Target, a DUF2262 domain-containing protein from Clostridia: MAEEPGKCRYIMGILEKNKKSKGTAFVYDENNDYYKMEINGIEFVCDSIHSDYEKHAVELAQAYEKRLPDIVDYLMPDIKEMFGITNPDVIANSLGKPSIDLDRGTLTYLEHTMDSLHIIEMEFDGIFTAFYNSCIDG

Starting design, a 78-residue minibinder: RPPKRAGRMKIQAEIDYPEGTVVVWRDDAGNVQVRAYPAGVPRFLQRPRYNRYLYDAPDASPEAIAAAVAEAREVLRQ

Here is the predicted structure of the unmutated complex.
Amino acid sequence: MAEEPGKCRYIMGILEKNKKSKGTAFVYDENNDYYKMEINGIEFVCDSIHSDYEKHAVELAQAYEKRLPDIVDYLMPDIKEMFGITNPDVIANSLGKPSIDLDRGTLTYLEHTMDSLHIIEMEFDGIFTAFYNSCIDG
Amino acid sequence: RPPKRAGRMKIQAEIDYPEGTVVVWRDDAGNVQVRAYPAGVPRFLQRPRYNRYLYDAPDASPEAIAAAVAEAREVLRQ
Repeated sequence: MAEEPGKCRYIMGILEKNKKSKGTAFVYDENNDYYKMEINGIEFVCDSIHSDYEKHAVELAQAYEKRLPDIVDYLMPDIKEMFGITNPDVIANSLGKPSIDLDRGTLTYLEHTMDSLHIIEMEFDGIFTAFYNSCIDG
Repeated sequence: RPPKRAGRMKIQAEIDYPEGTVVVWRDDAGNVQVRAYPAGVPRFLQRPRYNRYLYDAPDASPEAIAAAVAEAREVLRQ
């Protein structure tokens, strides 16, 4: 199939991320090699800062608490299977600090207190409009 | 196909076409994800039109990634 070449940007994690993030609240985290910012106890991360990311992060942070019961309900089958916990309030209080990857639209709980071996992750669209691909990975 | 635990997936390529953008992610274990997003709407406001996982070599070889990128672009043309 004949094709026009795309405009390709290859992001080599080391070189592209050492620069200061001009005009944004994102700060480069050298240890994790990503840009990050925090709003309302939620960490937002990305490899490439896009102009809409600060607005999107604010919208997600503002929506999170109201959507949390639905997030818990979505994760419930996996959490019940892995940890045996079924009380939604206990789950919500055990998830810990959420981490959101703005590039992929993933929600990850690295600091949950249900065990020390697994992380809990899921994907979402928009402002928590739809959920999919939940995973408890160890 | 849920991703296996291997650390965070990082962007390896963003390829802009007139039809939209194809993005390639890779984790430390070599697993790859390829997605396609139509032009005209910010990607985080929509589901990708194409979403494919390629798990560890040989399934995530340079040839397999290039084929997935080509498939992703073709979906955007439709």

The site centres on a target strand carrying K7, C8 and R9, which pairs with the binder's first strand through backbone hydrogen bonds. Nearby, target D47, D101 and D103 form an acidic cluster, and target R104 meets the binder's second and third strands. A binder loop reaches the helical surface at target D52 and H56, while the binder's helix approaches target E3.

All structures and effects on binding described here come from computation, and none has been measured. Each step mutates the binder and is compared with the incumbent, the best design up to that point.

## Step 1: P58D

P58D is predicted to render the binder neither more nor less potent at binding the target. Position 58 lies in a binder loop, where neither proline nor aspartate keeps up a contact with the target. Binder K10 gains a hydrogen bond to the backbone of target D33, with no evident benefit. The starting design remains the incumbent.

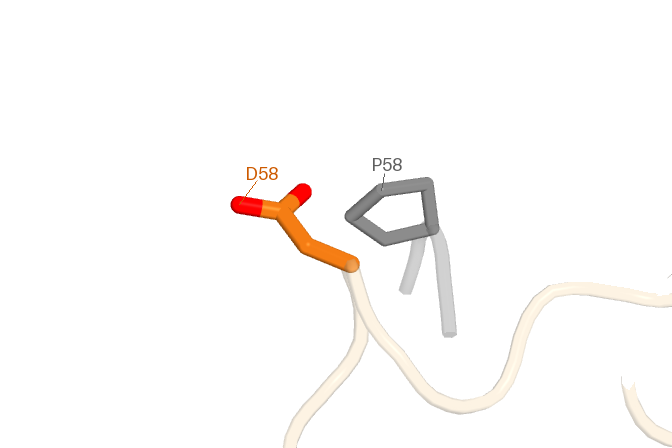
P58D, with the old side chain in gray and the new one in orange; target residues, blue in close-ups, are too distant to appear here. Each close-up shows one of several predicted models, with close polar atoms joined by dashes; the text follows the consensus of the predictions, so the two can differ.

## Step 2: W25Y

Consider W25Y, which is computed to hurt binding. On the binder's second strand, W25 rests against target R104, and its broad indole ring is a good partner for an arginine side chain. The smaller tyrosine may cover that residue less well, but the variant cannot be placed reliably on the target, so its contacts are unknown. W25 is kept.

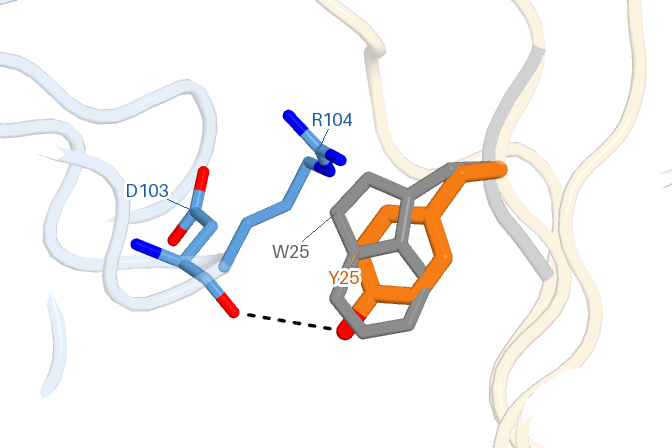
W25Y, shown with target D103 and R104.

## Step 3: Q33E

If the binder undergoes Q33E, its complex with the target is expected to form far more readily. Q33, on the binder's third strand, hydrogen-bonds to target R104. Glutamate has nearly the same shape and adds a negative charge, turning that contact into a salt bridge.

Elsewhere, binder R47 gains a salt bridge to target E123, and binder R8 loses one to target D103. The charge pairing with target R104 is the likeliest source of the gain, especially as the binder brings positive residues of its own, such as R35, into this area. The Q33E design becomes the incumbent.

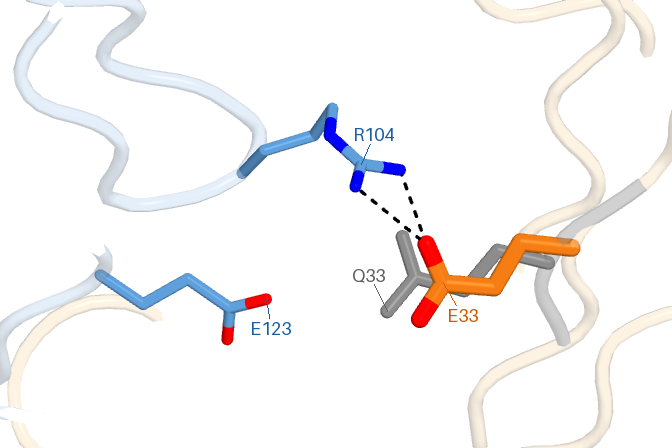
Q33E, shown with target R104 and E123.

## Step 4: E14D

The E14D variant is predicted to show weaker binding than the incumbent. E14, in the binder's first strand, pairs with target R9 backbone to backbone. Its side chain also lies along that arginine, forms a salt bridge with it and hydrogen-bonds to target S48. Aspartate, one methylene shorter, only grazes target K7, C8 and R9.

Binder K10 trades a hydrogen bond to the backbone of target N32 for salt bridges with target D33 and D47, which evidently do not compensate. Aspartate is a poor strand former and may loosen the pairing even though the charge is unchanged. The mutation is dropped.

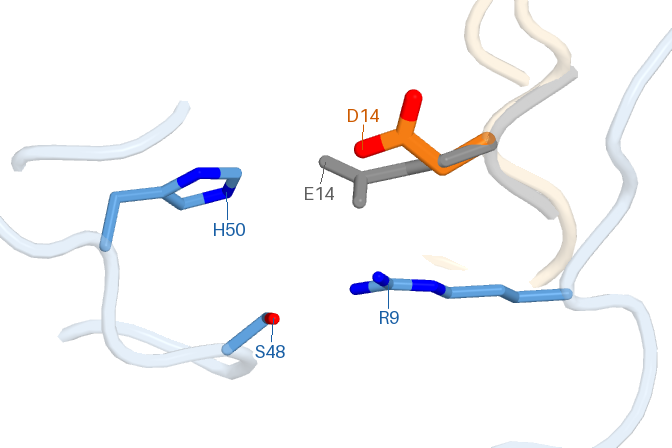
E14D, shown with target R9, S48 and H50.

## Step 5: E14I

Modeling suggests that, upon E14I, the binder gains affinity for the target. Isoleucine gives up the salt bridge to target R9 and the hydrogen bond to target S48, but retains the backbone pairing and the packing against R9. Its β-branched side chain favors strand geometry. Taken with E14D, this implies that holding the strand in place matters more here than carrying a negative charge.

Other shifts may contribute: binder R5 gains a salt bridge to target E121, and binder F44 settles against target H50 while losing its backbone hydrogen bond to target G126. E14I joins Q33E in the incumbent.

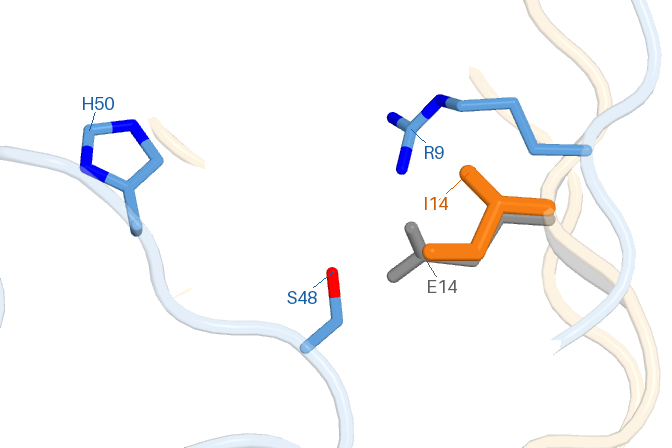
E14I, shown with target R9, S48 and H50.

## Step 6: R47E

R47E renders the binder far less potent in the model. In the incumbent, binder loop residue R47 lies against target D125 and Y132. Glutamate still touches the tyrosine and even hydrogen-bonds to it, but places a negative charge beside target D125. Binder F44 also loses contact with target D52. Repulsion between the carboxylates probably outweighs the new hydrogen bond, and R47 stays.

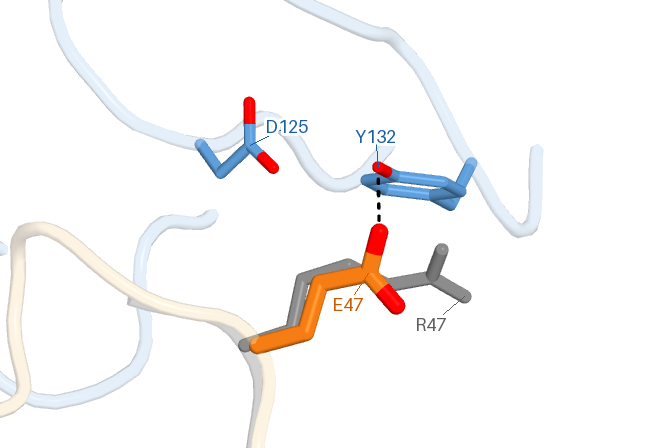
R47E, shown with target D125 and Y132.

## Step 7: Y37R

Turning to Y37R, the prediction is that it hurts binding severely. Y37, on the binder's third strand, only brushes target D103, and arginine finds no lasting partner on the target. Binder F44 meanwhile loses its packing against target H50 and D52. The direct contacts of position 37 do not explain so large an effect; the tyrosine may instead support the binder's own structure. The incumbent is unchanged.

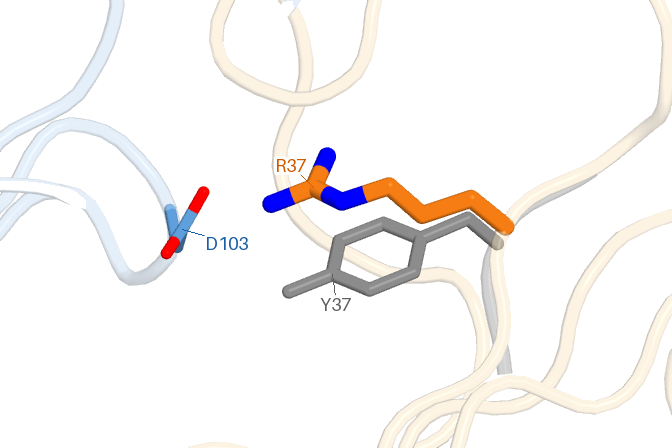
Y37R, shown with target D103.

## Step 8: P42V

With P42V, the complex is expected to form less readily. Binder loop residue P42 makes only marginal contact with target H50, whereas valine packs against it. Binder F44, however, leaves target H50 and D52 for L60 and L102 and regains its backbone hydrogen bond to target G126. Binder R5 also loses its salt bridge to target E121. Proline's rigidity may hold the loop in a more favorable arrangement, and it is retained.

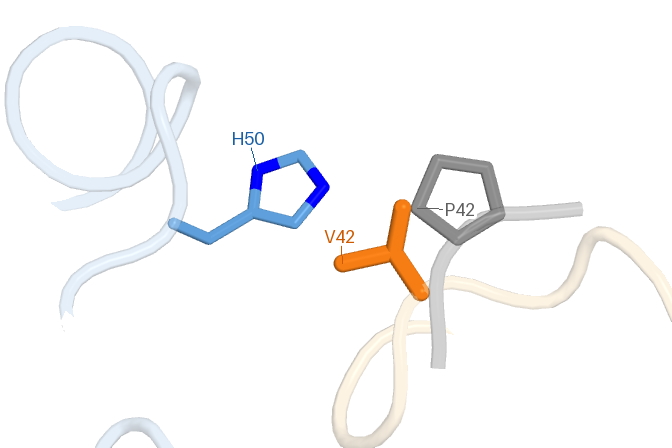
P42V, shown with target H50.

## Step 9: F44I

The F44I variant is predicted to bind far more weakly than the incumbent. In the same binder loop, the F44 ring spans target H50, D52, Y53 and H56. Isoleucine keeps only H56 of these, turning to target L102 and F124 and forming a backbone hydrogen bond with target G126.

Binder L45 gains contact with target H56, and binder R73 loses its salt bridge to target E3. A flat aromatic ring appears to suit this histidine- and tyrosine-lined surface better than a branched aliphatic group. F44 is kept.

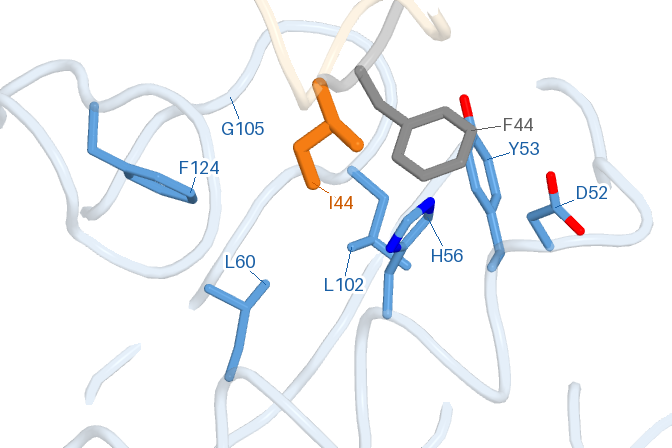
F44I, with surrounding target residues including D52, Y53, H56, L102 and F124.

## Step 10: R73Y

Modeling suggests that the binder retains its affinity upon R73Y. From the binder's helix, R73 forms a salt bridge with target E3 and a hydrogen bond to the backbone of target E4. Tyrosine sustains neither, and the salt bridge from binder R77 to target E3 disappears too. These contacts near the target's N-terminus seem to contribute little, perhaps because they are exposed and mobile. With no gain, the mutation is not adopted.

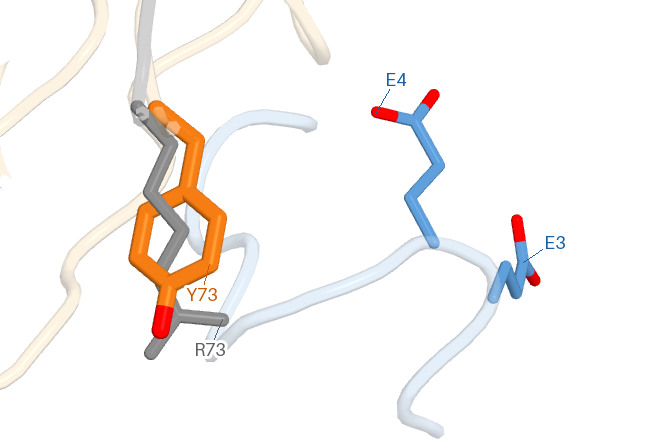
R73Y, shown with target E3 and E4.

## Step 11: D16E

D16E leaves the binder's computed potency about where it is. D16, in the binder's first strand, pairs with the backbone of target K7 and forms a salt bridge with target R9. Glutamate preserves the backbone bond but not the salt bridge. Binder I14 stops packing against target R9, while binder R43 no longer sits close to that like charge. The losses and the relieved repulsion may offset each other, or the backbone bond may be what chiefly matters. The incumbent keeps D16.

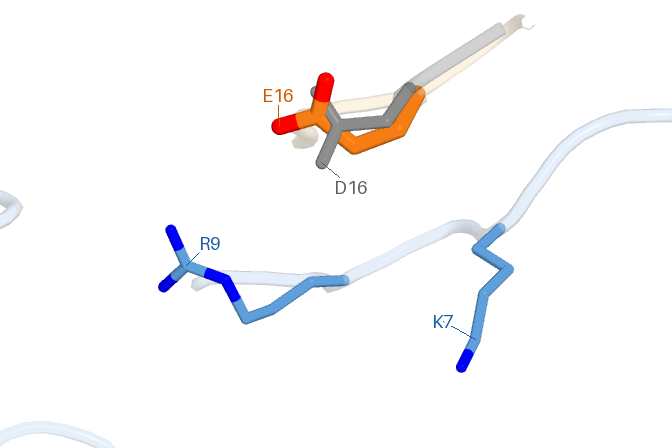
D16E, shown with target K7 and R9.

## Step 12: Y37V

Consider Y37V, which is predicted to hurt binding greatly. The tyrosine's light contact with target D103 again offers no explanation, and the valine variant yields no dependable bound structure. Valine generally suits strands, so strand preference alone seems insufficient here. Both replacements remove the aromatic ring, which suggests, without proving, a structural role for it. Y37 remains.

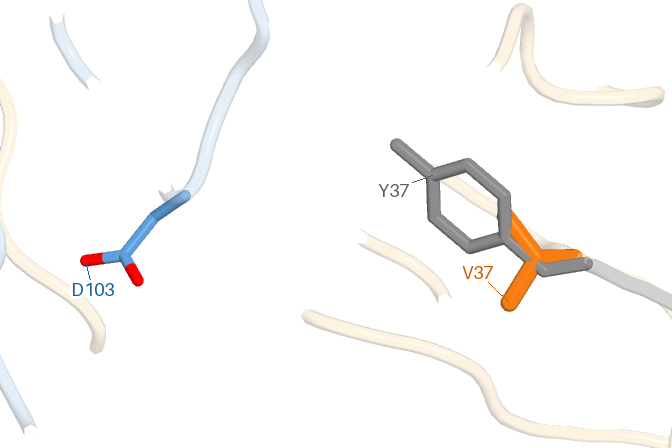
Y37V, shown with target D103.

## Step 13: L45F

If the binder undergoes L45F, the modelled complex forms less readily. Binder loop residue L45 sits at the fringe of target H56 and D125, and phenylalanine packs more fully, against target H56 and G126. The added contact does not account for the decline, although a larger ring beside binder F44 could strain the loop. The mutation is discarded.

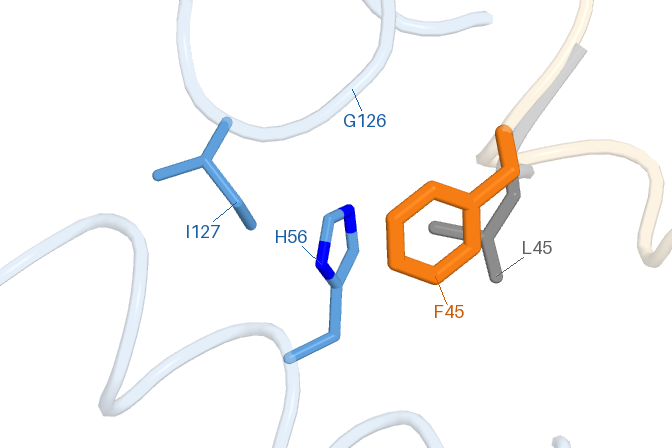
L45F, shown with target H56, G126 and I127.

## Step 14: P18E

The P18E variant is expected to bind on par with the incumbent. P18, in the loop after the binder's first strand, skims target E4, and glutamate makes no persistent contact. The position appears too peripheral for the new charge to matter. The incumbent stands.

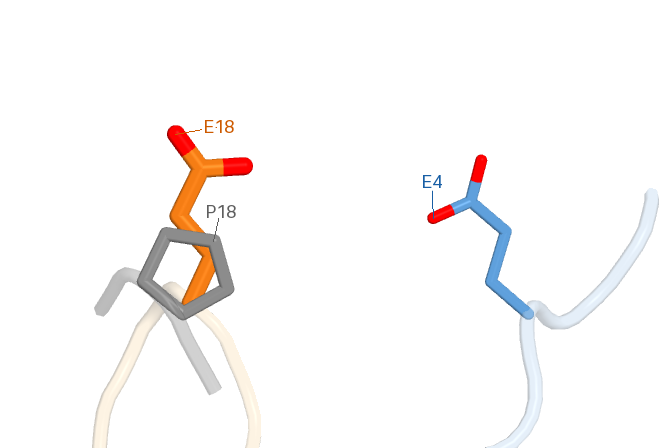
P18E, shown with target E4.

## Step 15: I11W

Modeling suggests that, upon I11W, the binder loses a great deal of affinity. Binder I11, in the first strand, nestles among target I11, D47 and D103, and its backbone hydrogen-bonds to target D47. The variant has no trustworthy placement on the target, so the cause is uncertain, but tryptophan is plausibly too bulky for a space that isoleucine fits. The mutation is not carried forward.

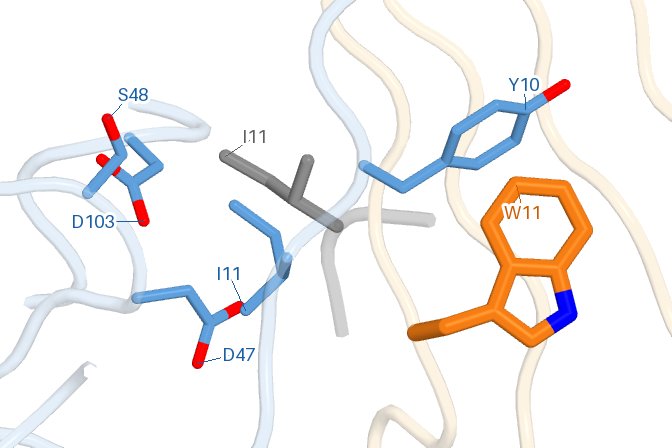
I11W overlaid on the earlier design's pose, with target Y10, I11, D47, S48 and D103.

## Step 16: Y17W

Y17W is computed to make the binder neither more nor less potent. At the end of the binder's first strand, Y17 lies over target P5 and G6. Tryptophan preserves that packing and adds a hydrogen bond to the backbone of target E4, while binder R5 loses its salt bridge to target E121. Either aromatic ring seems adequate for this surface. The incumbent retains Y17.

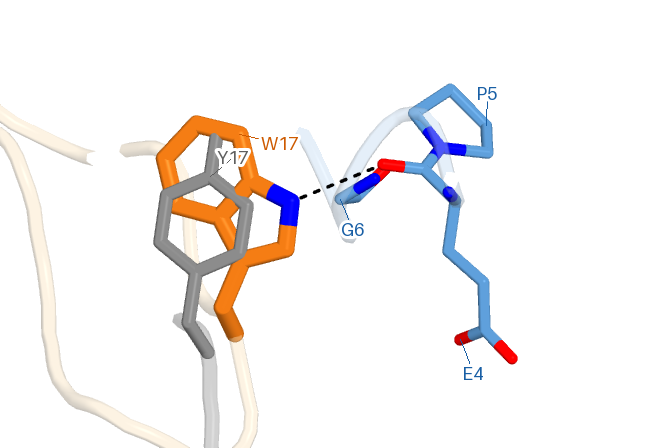
Y17W, shown with target E4, P5 and G6.

## Step 17: R8Q

As for R8Q, it hurts predicted binding sharply. Binder loop residue R8 lies against target Y34 and V45 and forms salt bridges with target D47, D101 and D103, the D103 bridge being present again in the incumbent. The shorter, neutral glutamine retains only the contact with target Y34.

Binder K10 gains packing on target D33 and a salt bridge to target D47, and binder R47 loses contact with target D125. The decline most likely reflects an acidic cluster deprived of its main positive partner. R8 is kept.

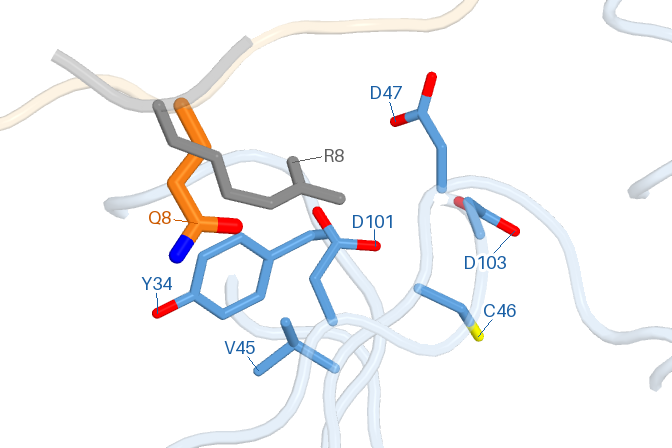
R8Q, shown with target Y34, V45, C46, D47, D101 and D103.

## Step 18: I11N

With I11N, the complex is expected to form far less readily. Asparagine replaces the hydrophobic side chain that packs among target I11, D47 and D103, and no reliable bound structure emerges. Since asparagine is not bulky, the two replacements together suggest that this position needs both the proper size and nonpolar character. The incumbent is unchanged.

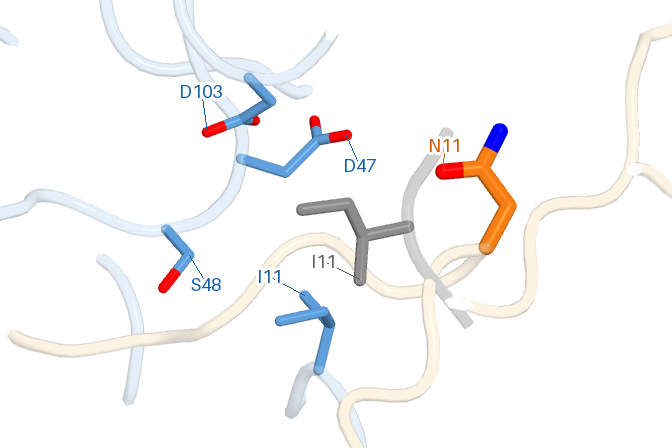
I11N overlaid on the earlier design's pose, with target I11, D47, S48 and D103.

## Final design and interface preferences

The best design carries Q33E and E14I and is predicted to bind far better than the starting design.

Its sequence is: RPPKRAGRMKIQAIIDYPEGTVVVWRDDAGNVEVRAYPAGVPRFLQRPRYNRYLYDAPDASPEAIAAAVAEAREVLRQ

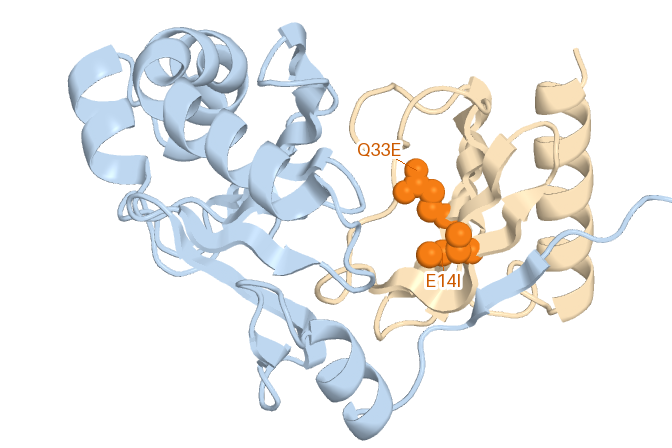
The whole final complex, with the target in pale blue, the binder in pale orange and the side chains changed by E14I and Q33E as orange spheres.

The predictions favor a binder whose first strand pairs with target K7 to R9, with a strand-forming residue such as isoleucine at position 14 and a compact hydrophobic isoleucine at position 11. They also favor locally matched charges: binder R8 in the cluster of target D47, D101 and D103, binder E33 against target R104, and binder R47 beside target D125. Aromatic side chains are preferred at binder W25, against target R104, and at binder F44, across target H50, D52, Y53 and H56. Binder Y37 and P42 are worth keeping despite their scant direct contact.

The predictions disfavor aspartate at binder position 14, a bulky or polar residue at 11, loss of the positive charge at 8, an acid at 47, a smaller ring at 25 and removal of the ring at 37 or 44. Extra packing from valine at 42 or phenylalanine at 45 also comes with weaker predicted binding. Binder positions 16, 17, 18, 58 and 73 tolerate the substitutions tested, but show no predicted gain from them.